How does a small helical protein hold on to a surface where greasy side chains lie among charged ones? The site on this bacterial phosphoglycolate phosphatase is largely helical, with leucines and alanines flanked by arginines and acidic residues. A binder must cover the nonpolar parts without stranding charges away from water.

Target: MSARGPRPSAVIFDLDGTLVDSLADIATAMNAALAELGLRGHAPAAYRDFIGDGVEPMAQRALPPERRDPVSVAACVALWRPRYLAGLVEQTRPYPGISELLAALTARGLRLAVLSNKADDLTARIVAALFPGSPFAEVRGAREGVPKKPDPTAALAIAEALGAAPEGCLYVGDTAIDLETAQAAAMVPVGVLWGFRPEQLRERAPARLLERPPELLNLL

Starting binder: MSRRERRLKRLLVSAGFSEEDAEDIYEYIVKKVEAALPPDDPEYEEAIEAKVRRLVAIQRRVQRRR

Predicted starting complex, target first:
Amino acid sequence: MSARGPRPSAVIFDLDGTLVDSLADIATAMNAALAELGLRGHAPAAYRDFIGDGVEPMAQRALPPERRDPVSVAACVALWRPRYLAGLVEQTRPYPGISELLAALTARGLRLAVLSNKADDLTARIVAALFPGSPFAEVRGAREGVPKKPDPTAALAIAEALGAAPEGCLYVGDTAIDLETAQAAAMVPVGVLWGFRPEQLRERAPARLLERPPELLNLL
Amino acid sequence: MSRRERRLKRLLVSAGFSEEDAEDIYEYIVKKVEAALPPDDPEYEEAIEAKVRRLVAIQRRVQRRR
């Protein structure tokens, strides 16, 4: 037990690439938006590199370099959103082991939350669709006037709402943004290798790196 | 605008989608269904309605939690 901090009382999860494999639905909707603009789409795998810091940066990366001005990005996002909503969770599923993990954490008395840079309404809809038992006490996506990850503001607000000290929060995510968020919030960073950016996590080599969801229980 | 189209758009709005979102969602659902089924296919209208009802059910769960 020598490397362990305080016993955790809460777990905060990223959504896309951590709880749910949403790559196909995100990519399908963006490729349809790009096609509407007369532009070439991308292989779904390329979207692993575009996702994580909000829809506007994702759209910007998907657009050709000459179409990355803010007006063009906003138009692309406006096309993407209804396409994503129309096919919501058609291909999106929890990663294997996630549902069992959430149940096990709840049974152990941990408070659970979601924090995503995805729009707040989309975050809420996906969680409602895929986790109907409502295991999360807090579910937050990107909100007007609240800085996105890696700014710690939303993570700290969640810890407060959960009644947890930051040092007692495991922050679980699949990208470098999540590790940075945890560090900025003085929370315990936990990287997961099953999501979108395992290479980022291997390069950062955080002390806690998981290959499969049940391994999180070893950190309690 | 058909009676079904008007009803389904209103259903989306009553479930909590903005009027703009409901319009855009409906239009794209029609495009998706038309990619697989011609408008005269006997399952065309039901396919559109099924996709709309699925979104409404999700949104009503979100509203009950707020």
């Amino acid at each position: 037990m020598s490397a362990r901090g305080p016993r955790p009382s809460a777990v905060i999860f990223d959504l896309d690439g951590t709880l749910v494999d949403s790559l196909a639905d995100i990519a399908t909707a963006m490729n349809a938006a790009l096609a509407e603009l007369g532009l070439r789409g991308h292989a779904p795998a390329a979207y692993r590199d575009f996702i994580g810091d909000g829809v506007e940066p994702m759209a910007q990366r998907a657009l050709p370099p000459e179409r990355r001005d803010p007006v063009s990005v906003a138009a692309c996002v406006a096309l993407w959103r209804p396409r994503y909503l129309a096919g919501l969770v058609e291909q999106t599923r929890p990663y294997p082991g996630i549902s069992e993990l959430l149940a096990a954490l709840t049974a152990r008395g941990l408070r659970l939350a979601v924090l995503s840079n995805k729009a707040d309404d989309l975050t809420a809809r996906i969680v409602a669709a895929l986790f109907p038992g409502s295991p999360f006490a807090e579910v937050r996506g990107a909100r007007e006037g609240v800085p996105k990850k890696p700014d710690p503001t939303a993570a700290l607000a969640i810890a407060e709402a959960l009644g947890a000290a930051p040092e007692g929060c495991l922050y679980v995510g699949d990208t470098a943004i999540d590790l940075e968020t945890a560090q900025a919030a003085a929370m315990v960073p936990v990287g997961v290798l099953w999501g979108f950016r395992p290479e980022q996590l291997r390069e950062r080599a955080p002390a806690r790196l998981l290959e499969r969801p049940p391994e999180l229980l070893n950190l309690l | 605008m058909s009676r079904r189209e008007r009803r389904l758009k209103r259903l989306l709005v009553s479930a909590g989608f903005s009027e703009e979102d409901a319009e855009d969602i409906y239009e794209y659902i029609v495009k998706k269904v038309e990619a697989a089924l011609p408008p005269d296919d006997p399952e065309y209208e039901e396919a559109i309605e099924a996709k709309v009802r699925r979104l409404v059910a999700i949104q009503r769960r979100v509203q009950r939690r707020r």

Every structure and verdict here comes from computation, and no affinity has been measured. Each candidate makes one or two swaps in the working design, the best binder so far, and is compared with it. Swaps always name binder residues.

## Candidate 1

What happens with D21T/I25V, in the binder's second helix?

Prediction: Binding is greatly reduced, and the model cannot place the binder reliably. D21 forms a salt bridge with target R81, while I25 rests against target P82 and L85. Threonine lacks the charge and valine is shorter, so either could be responsible. The starting binder stays.

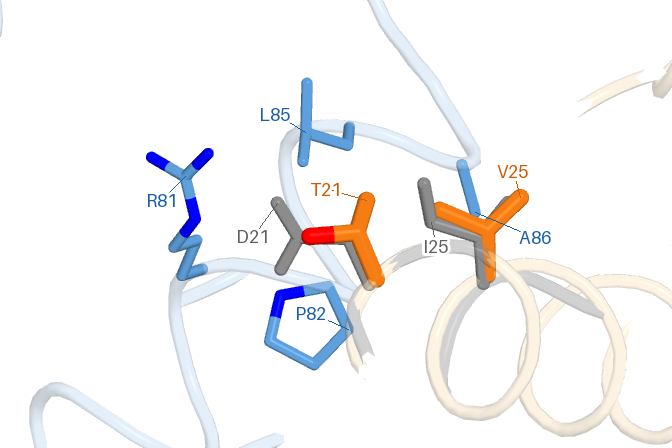
D21T/I25V laid onto the earlier pose near target R81, P82 and L85, with old side chains gray, new ones orange and target residues blue. These views use one predicted model apiece and draw its polar contacts as dashes; only those that persist from model to model count as bonds in the text.

## Candidate 2

How does R61Y fare in the third helix?

Prediction: It underperforms in silico and is dropped. Tyrosine still touches target A128, but its hydrogen bond goes to the backbone of target G133 instead of A128. Binder I58 also loses target L88, suggesting that the rigid ring disturbs nearby packing.

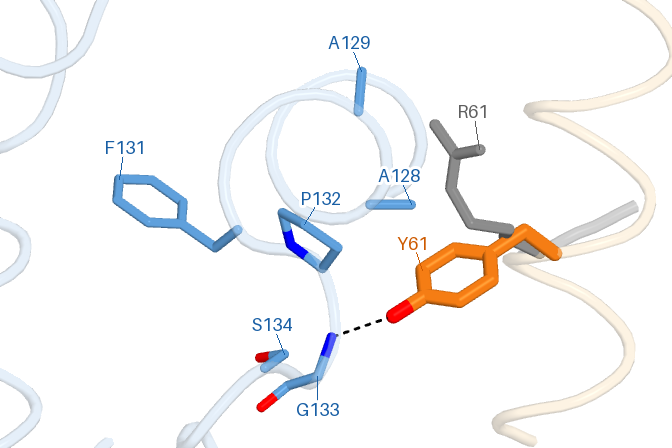
R61Y with target A128, A129 and G133.

## Candidate 3

And R61A, at the same position?

Prediction: Binding is essentially unchanged, so R61 stays. Alanine gives up the hydrogen bond and only grazes target A128. That bond appears dispensable, so tyrosine's cost probably comes from what it adds.

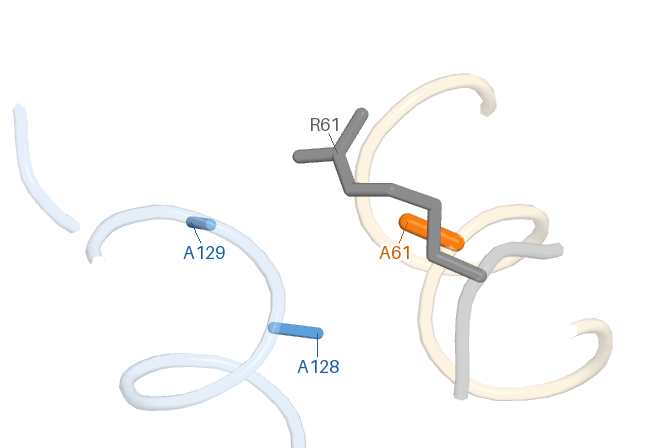
R61A beside target A128 and A129.

## Candidate 4

What do two aromatic swaps, F17Y/I25Y, do?

Prediction: The binder is far less likely to bind, by the model, and has no dependable placement. F17, in a binder loop, normally lies against target R125. Its new hydroxyl may fit badly, or the ring at 25 may crowd target P82 and L85. Neither swap is kept.

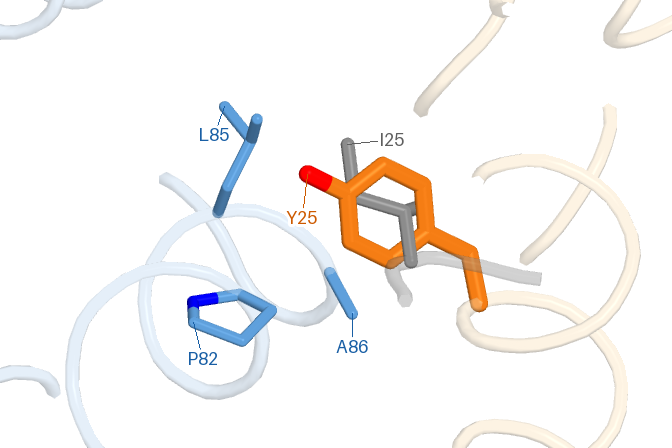
I25Y near target P82, L85 and A86.

## Candidate 5

How does the interface respond to D24W/R65Y?

Prediction: The effect is negative, and both are discarded. W24 touches target P82, as aspartate does. Y65 keeps the hydrogen bond to target P132's backbone and adds contact with A128, but loses the hydrogen bond to S134. Binder K31's salt bridge with target E36 also disappears. The cost cannot be assigned to either swap.

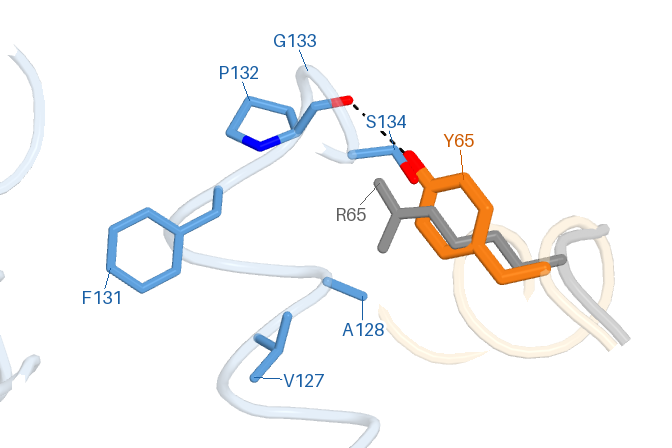
R65Y among target A128, P132 and S134.

## Candidate 6

What about D24E/Q59M?

Prediction: The pair is expected to destabilize the complex severely, leaving its arrangement uncertain, and is set aside. Methionine cannot reproduce Q59's hydrogen bond to target R125, and glutamate lengthens the side chain beside target P82. Either change might matter.

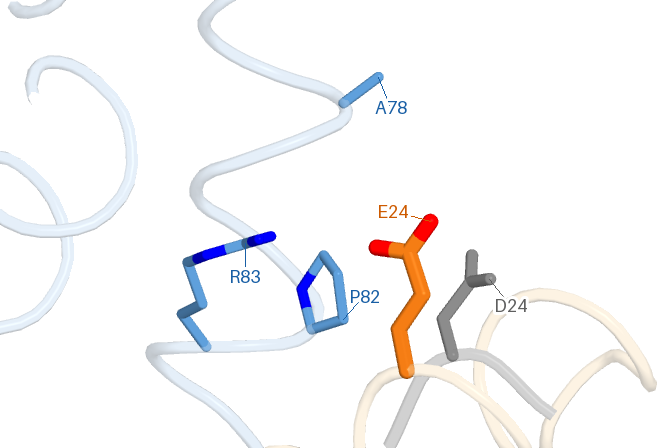
D24E near target A78, P82 and R83.

## Candidate 7

Does F17M/R61L make a difference?

Prediction: The candidate performs about the same in silico and is not adopted. M17 only brushes target R125, while L61 touches target A128 without a hydrogen bond. Neither the ring at 17 nor the charge at 61 seems essential.

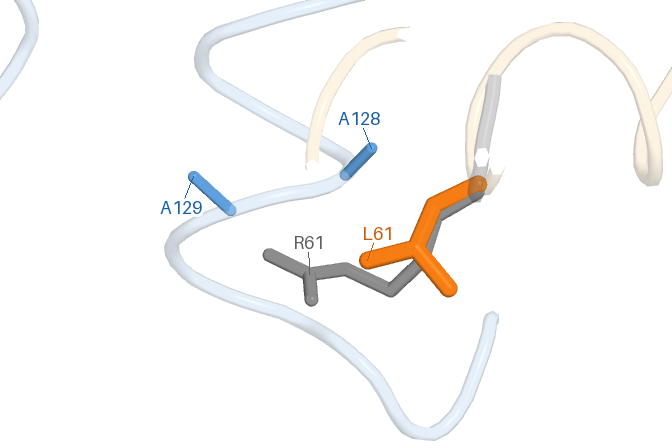
R61L beside target A128 and A129.

## Candidate 8

What follows from R54K, which keeps the positive charge?

Prediction: Binding is improved, and K54 enters the working design. Arginine's hydrogen bond to target L88's backbone gives way to faint contact with L88 and V89, and binder I25 loses target P82. These losses do not explain the gain, though the slimmer lysine may be easier to accommodate.

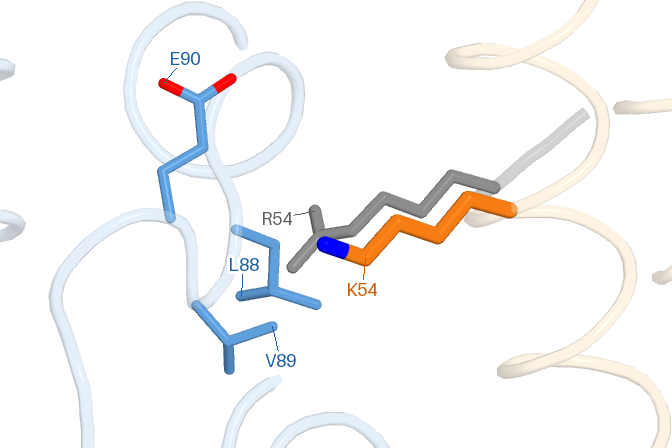
R54K by target L88, V89 and E90.

## Candidate 9

How does K32R/Q59E compare?

Prediction: It outperforms the working design in silico, and both swaps carry forward. Glutamate at 59 turns a hydrogen bond with target R125 into a salt bridge. R32 keeps contact with target A86 and adds G87, but loses lysine's salt bridge to E90. The new charge pair is a plausible cause, although neither swap is tested alone.

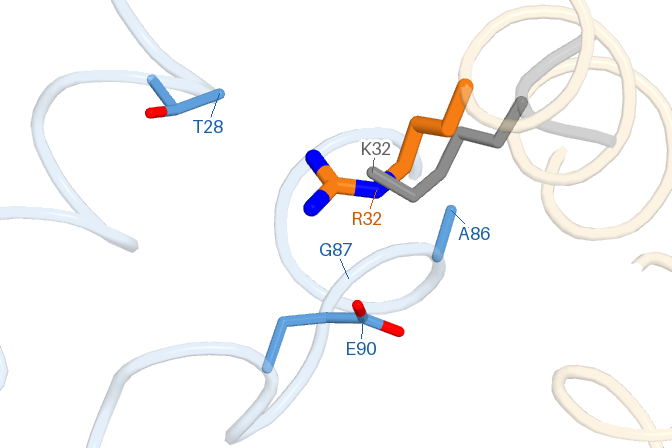
K32R near target A86, G87 and E90.

## Candidate 10

What do two valines, Y28V/K31V, bring to the second helix?

Prediction: They are expected to stabilize the complex, and both are kept. V28 gives up tyrosine's hydrogen bond to target R83 but touches A86 as well as P82 and R83. V31 removes a positive charge near R83 and makes no lasting contact.

Neighbours shift too. Binder R32 trades target A86 and G87 for a hydrogen bond to R83's backbone, binder L55 moves from target L88 to L85, and binder D21 nears the like-charged target D121. The smaller residue at 28 may let the helix settle differently.

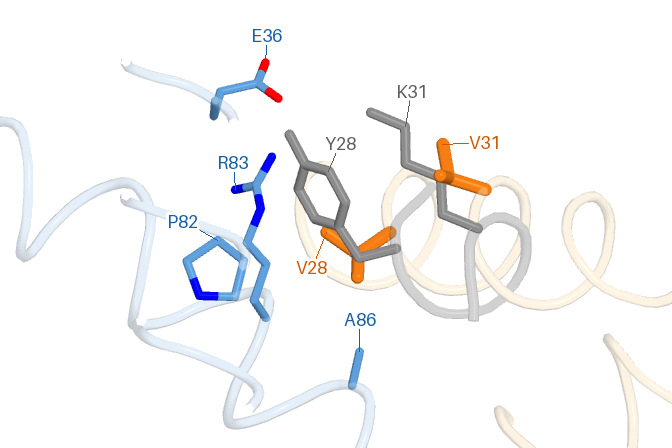
Y28V/K31V with target E36, P82, R83 and A86.

## Candidate 11

What is the effect of two added positive charges, D24K/I29R?

Prediction: Binding is reduced, so neither stays. K24 still touches target P82, and R29 adds a backbone hydrogen bond to its contact with target A86. Binder L55 slips from target L85 back to L88. That shift, or extra positive charge facing an arginine-rich helix, may outweigh the new bond.

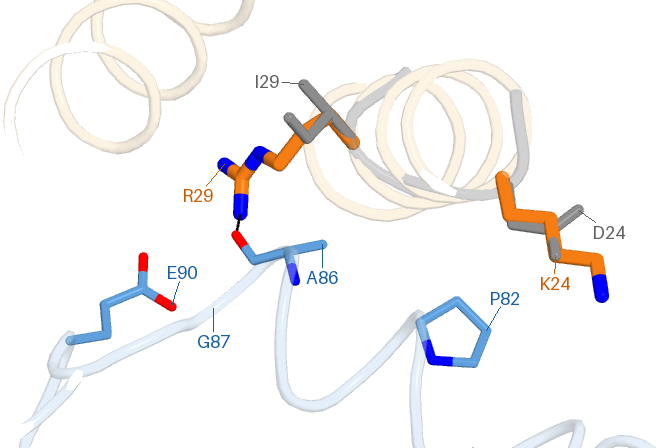
D24K/I29R near target P82, A86, G87 and E90.

## Candidate 12

Does D40S, in a binder loop, matter?

Prediction: The effect is neutral, and D40 remains. Neither side chain makes a persistent contact with the target, which probably explains the indifference.

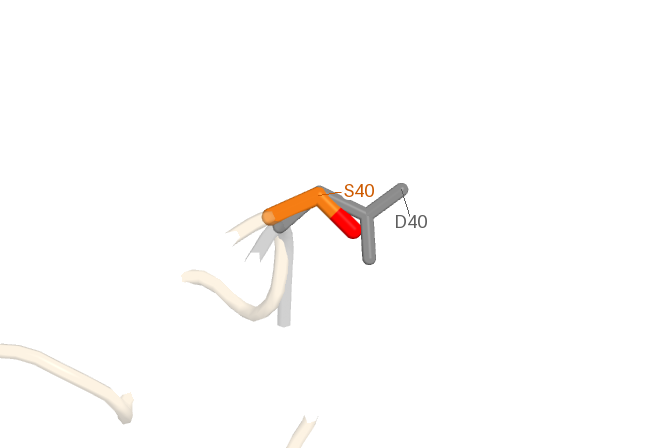
D40S, with no target residue close enough to draw.

## Candidate 13

And R64A, near the end of the third helix?

Prediction: Binding is about the same, and R64 stays. Although its neighbour R65 reaches the target, position 64 does not engage it steadily as either arginine or alanine.

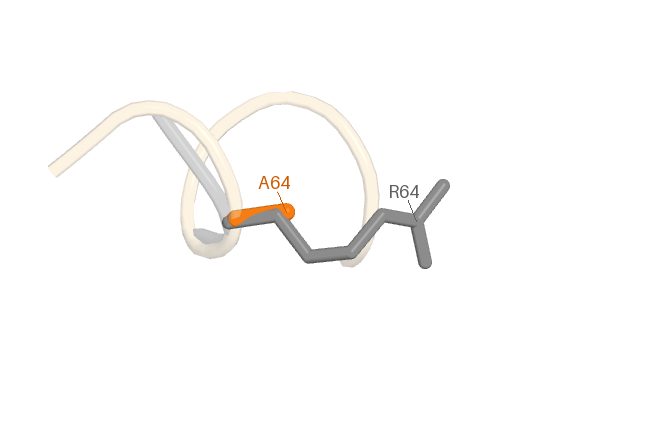
R64A, with no target residue near enough to show.

## Candidate 14

What if V31K restores the original lysine?

Prediction: The complex is about as stable as before, and V31 is retained. Lysine forms a salt bridge with target E36 but sits near the positive R83, and the two effects may cancel. This points to Y28V as the main source of candidate 10's gain.

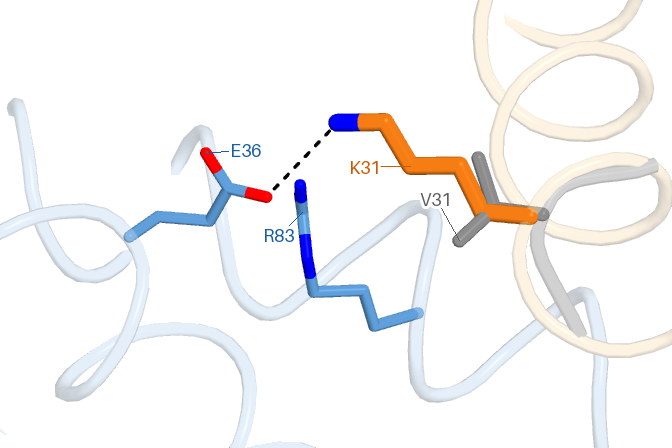
V31K with target E36 and R83.

## Candidate 15

How does D21W/D24F, replacing two acids with rings, turn out?

Prediction: It underperforms heavily in silico, with no trustworthy binding arrangement, and is dropped. Tryptophan cannot keep the salt bridge to target R81, and phenylalanine adds bulk beside target P82. Both candidates that remove D21 fare very poorly, which suggests the bridge matters, though each carries a second swap.

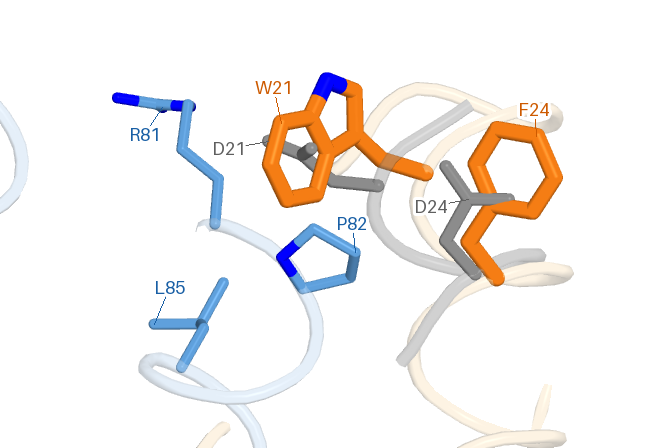
D21W/D24F near target R81, P82 and L85.

## Candidate 16

What comes of enlarging two nonpolar residues with V28F/I58W?

Prediction: The binder is less likely to bind, by the model, so the working design stands. F28 loses target A86. W58 keeps target A129 and reaches V89, but gives up L88 and R125. Binder L55 loses target L85, and binder R32 trades its backbone hydrogen bond for contact with target A86 and G87. One or both rings may be too large for this fit.

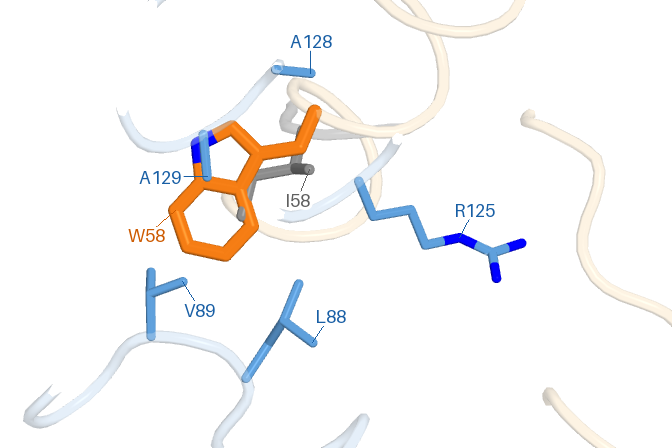
I58W among target L88, V89, R125 and A129.

## What the target wants

The best design is candidate 10, carrying Y28V/K31V/K32R/R54K/Q59E. It far outperforms the start in silico, and its interface is modelled with confidence.

Final binder: MSRRERRLKRLLVSAGFSEEDAEDIYEVIVVRVEAALPPDDPEYEEAIEAKVRKLVAIERRVQRRR

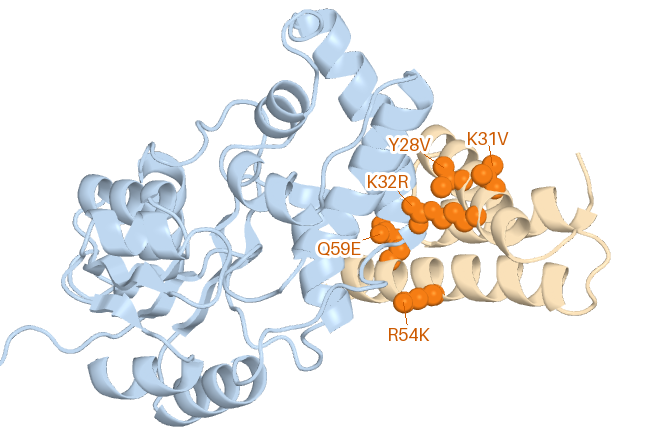
The final complex, with the target pale blue, the binder pale orange and the changed side chains as orange spheres.

The predictions favor a core of modest aliphatic side chains. Binder I25 and L55 meet target L85, V28 and I29 cover A86, I58 spans L88, R125 and A129, and V62 touches A124 and R125.

Around that core they favor matched charges, with binder D21 facing target R81, E59 facing R125 and K51 facing E90. Binder R32 and R65 bond to the target's backbone, and lysine is preferred to arginine at 54. Positions 31, 40 and 64 tolerate the swaps tried, and 61 accepts alanine or leucine.

The predictions argue against tyrosine at 61, large rings in the core, and replacing D21, D24 or I25. Apart from position 61, these warnings rest on paired swaps, so the individual culprits remain uncertain.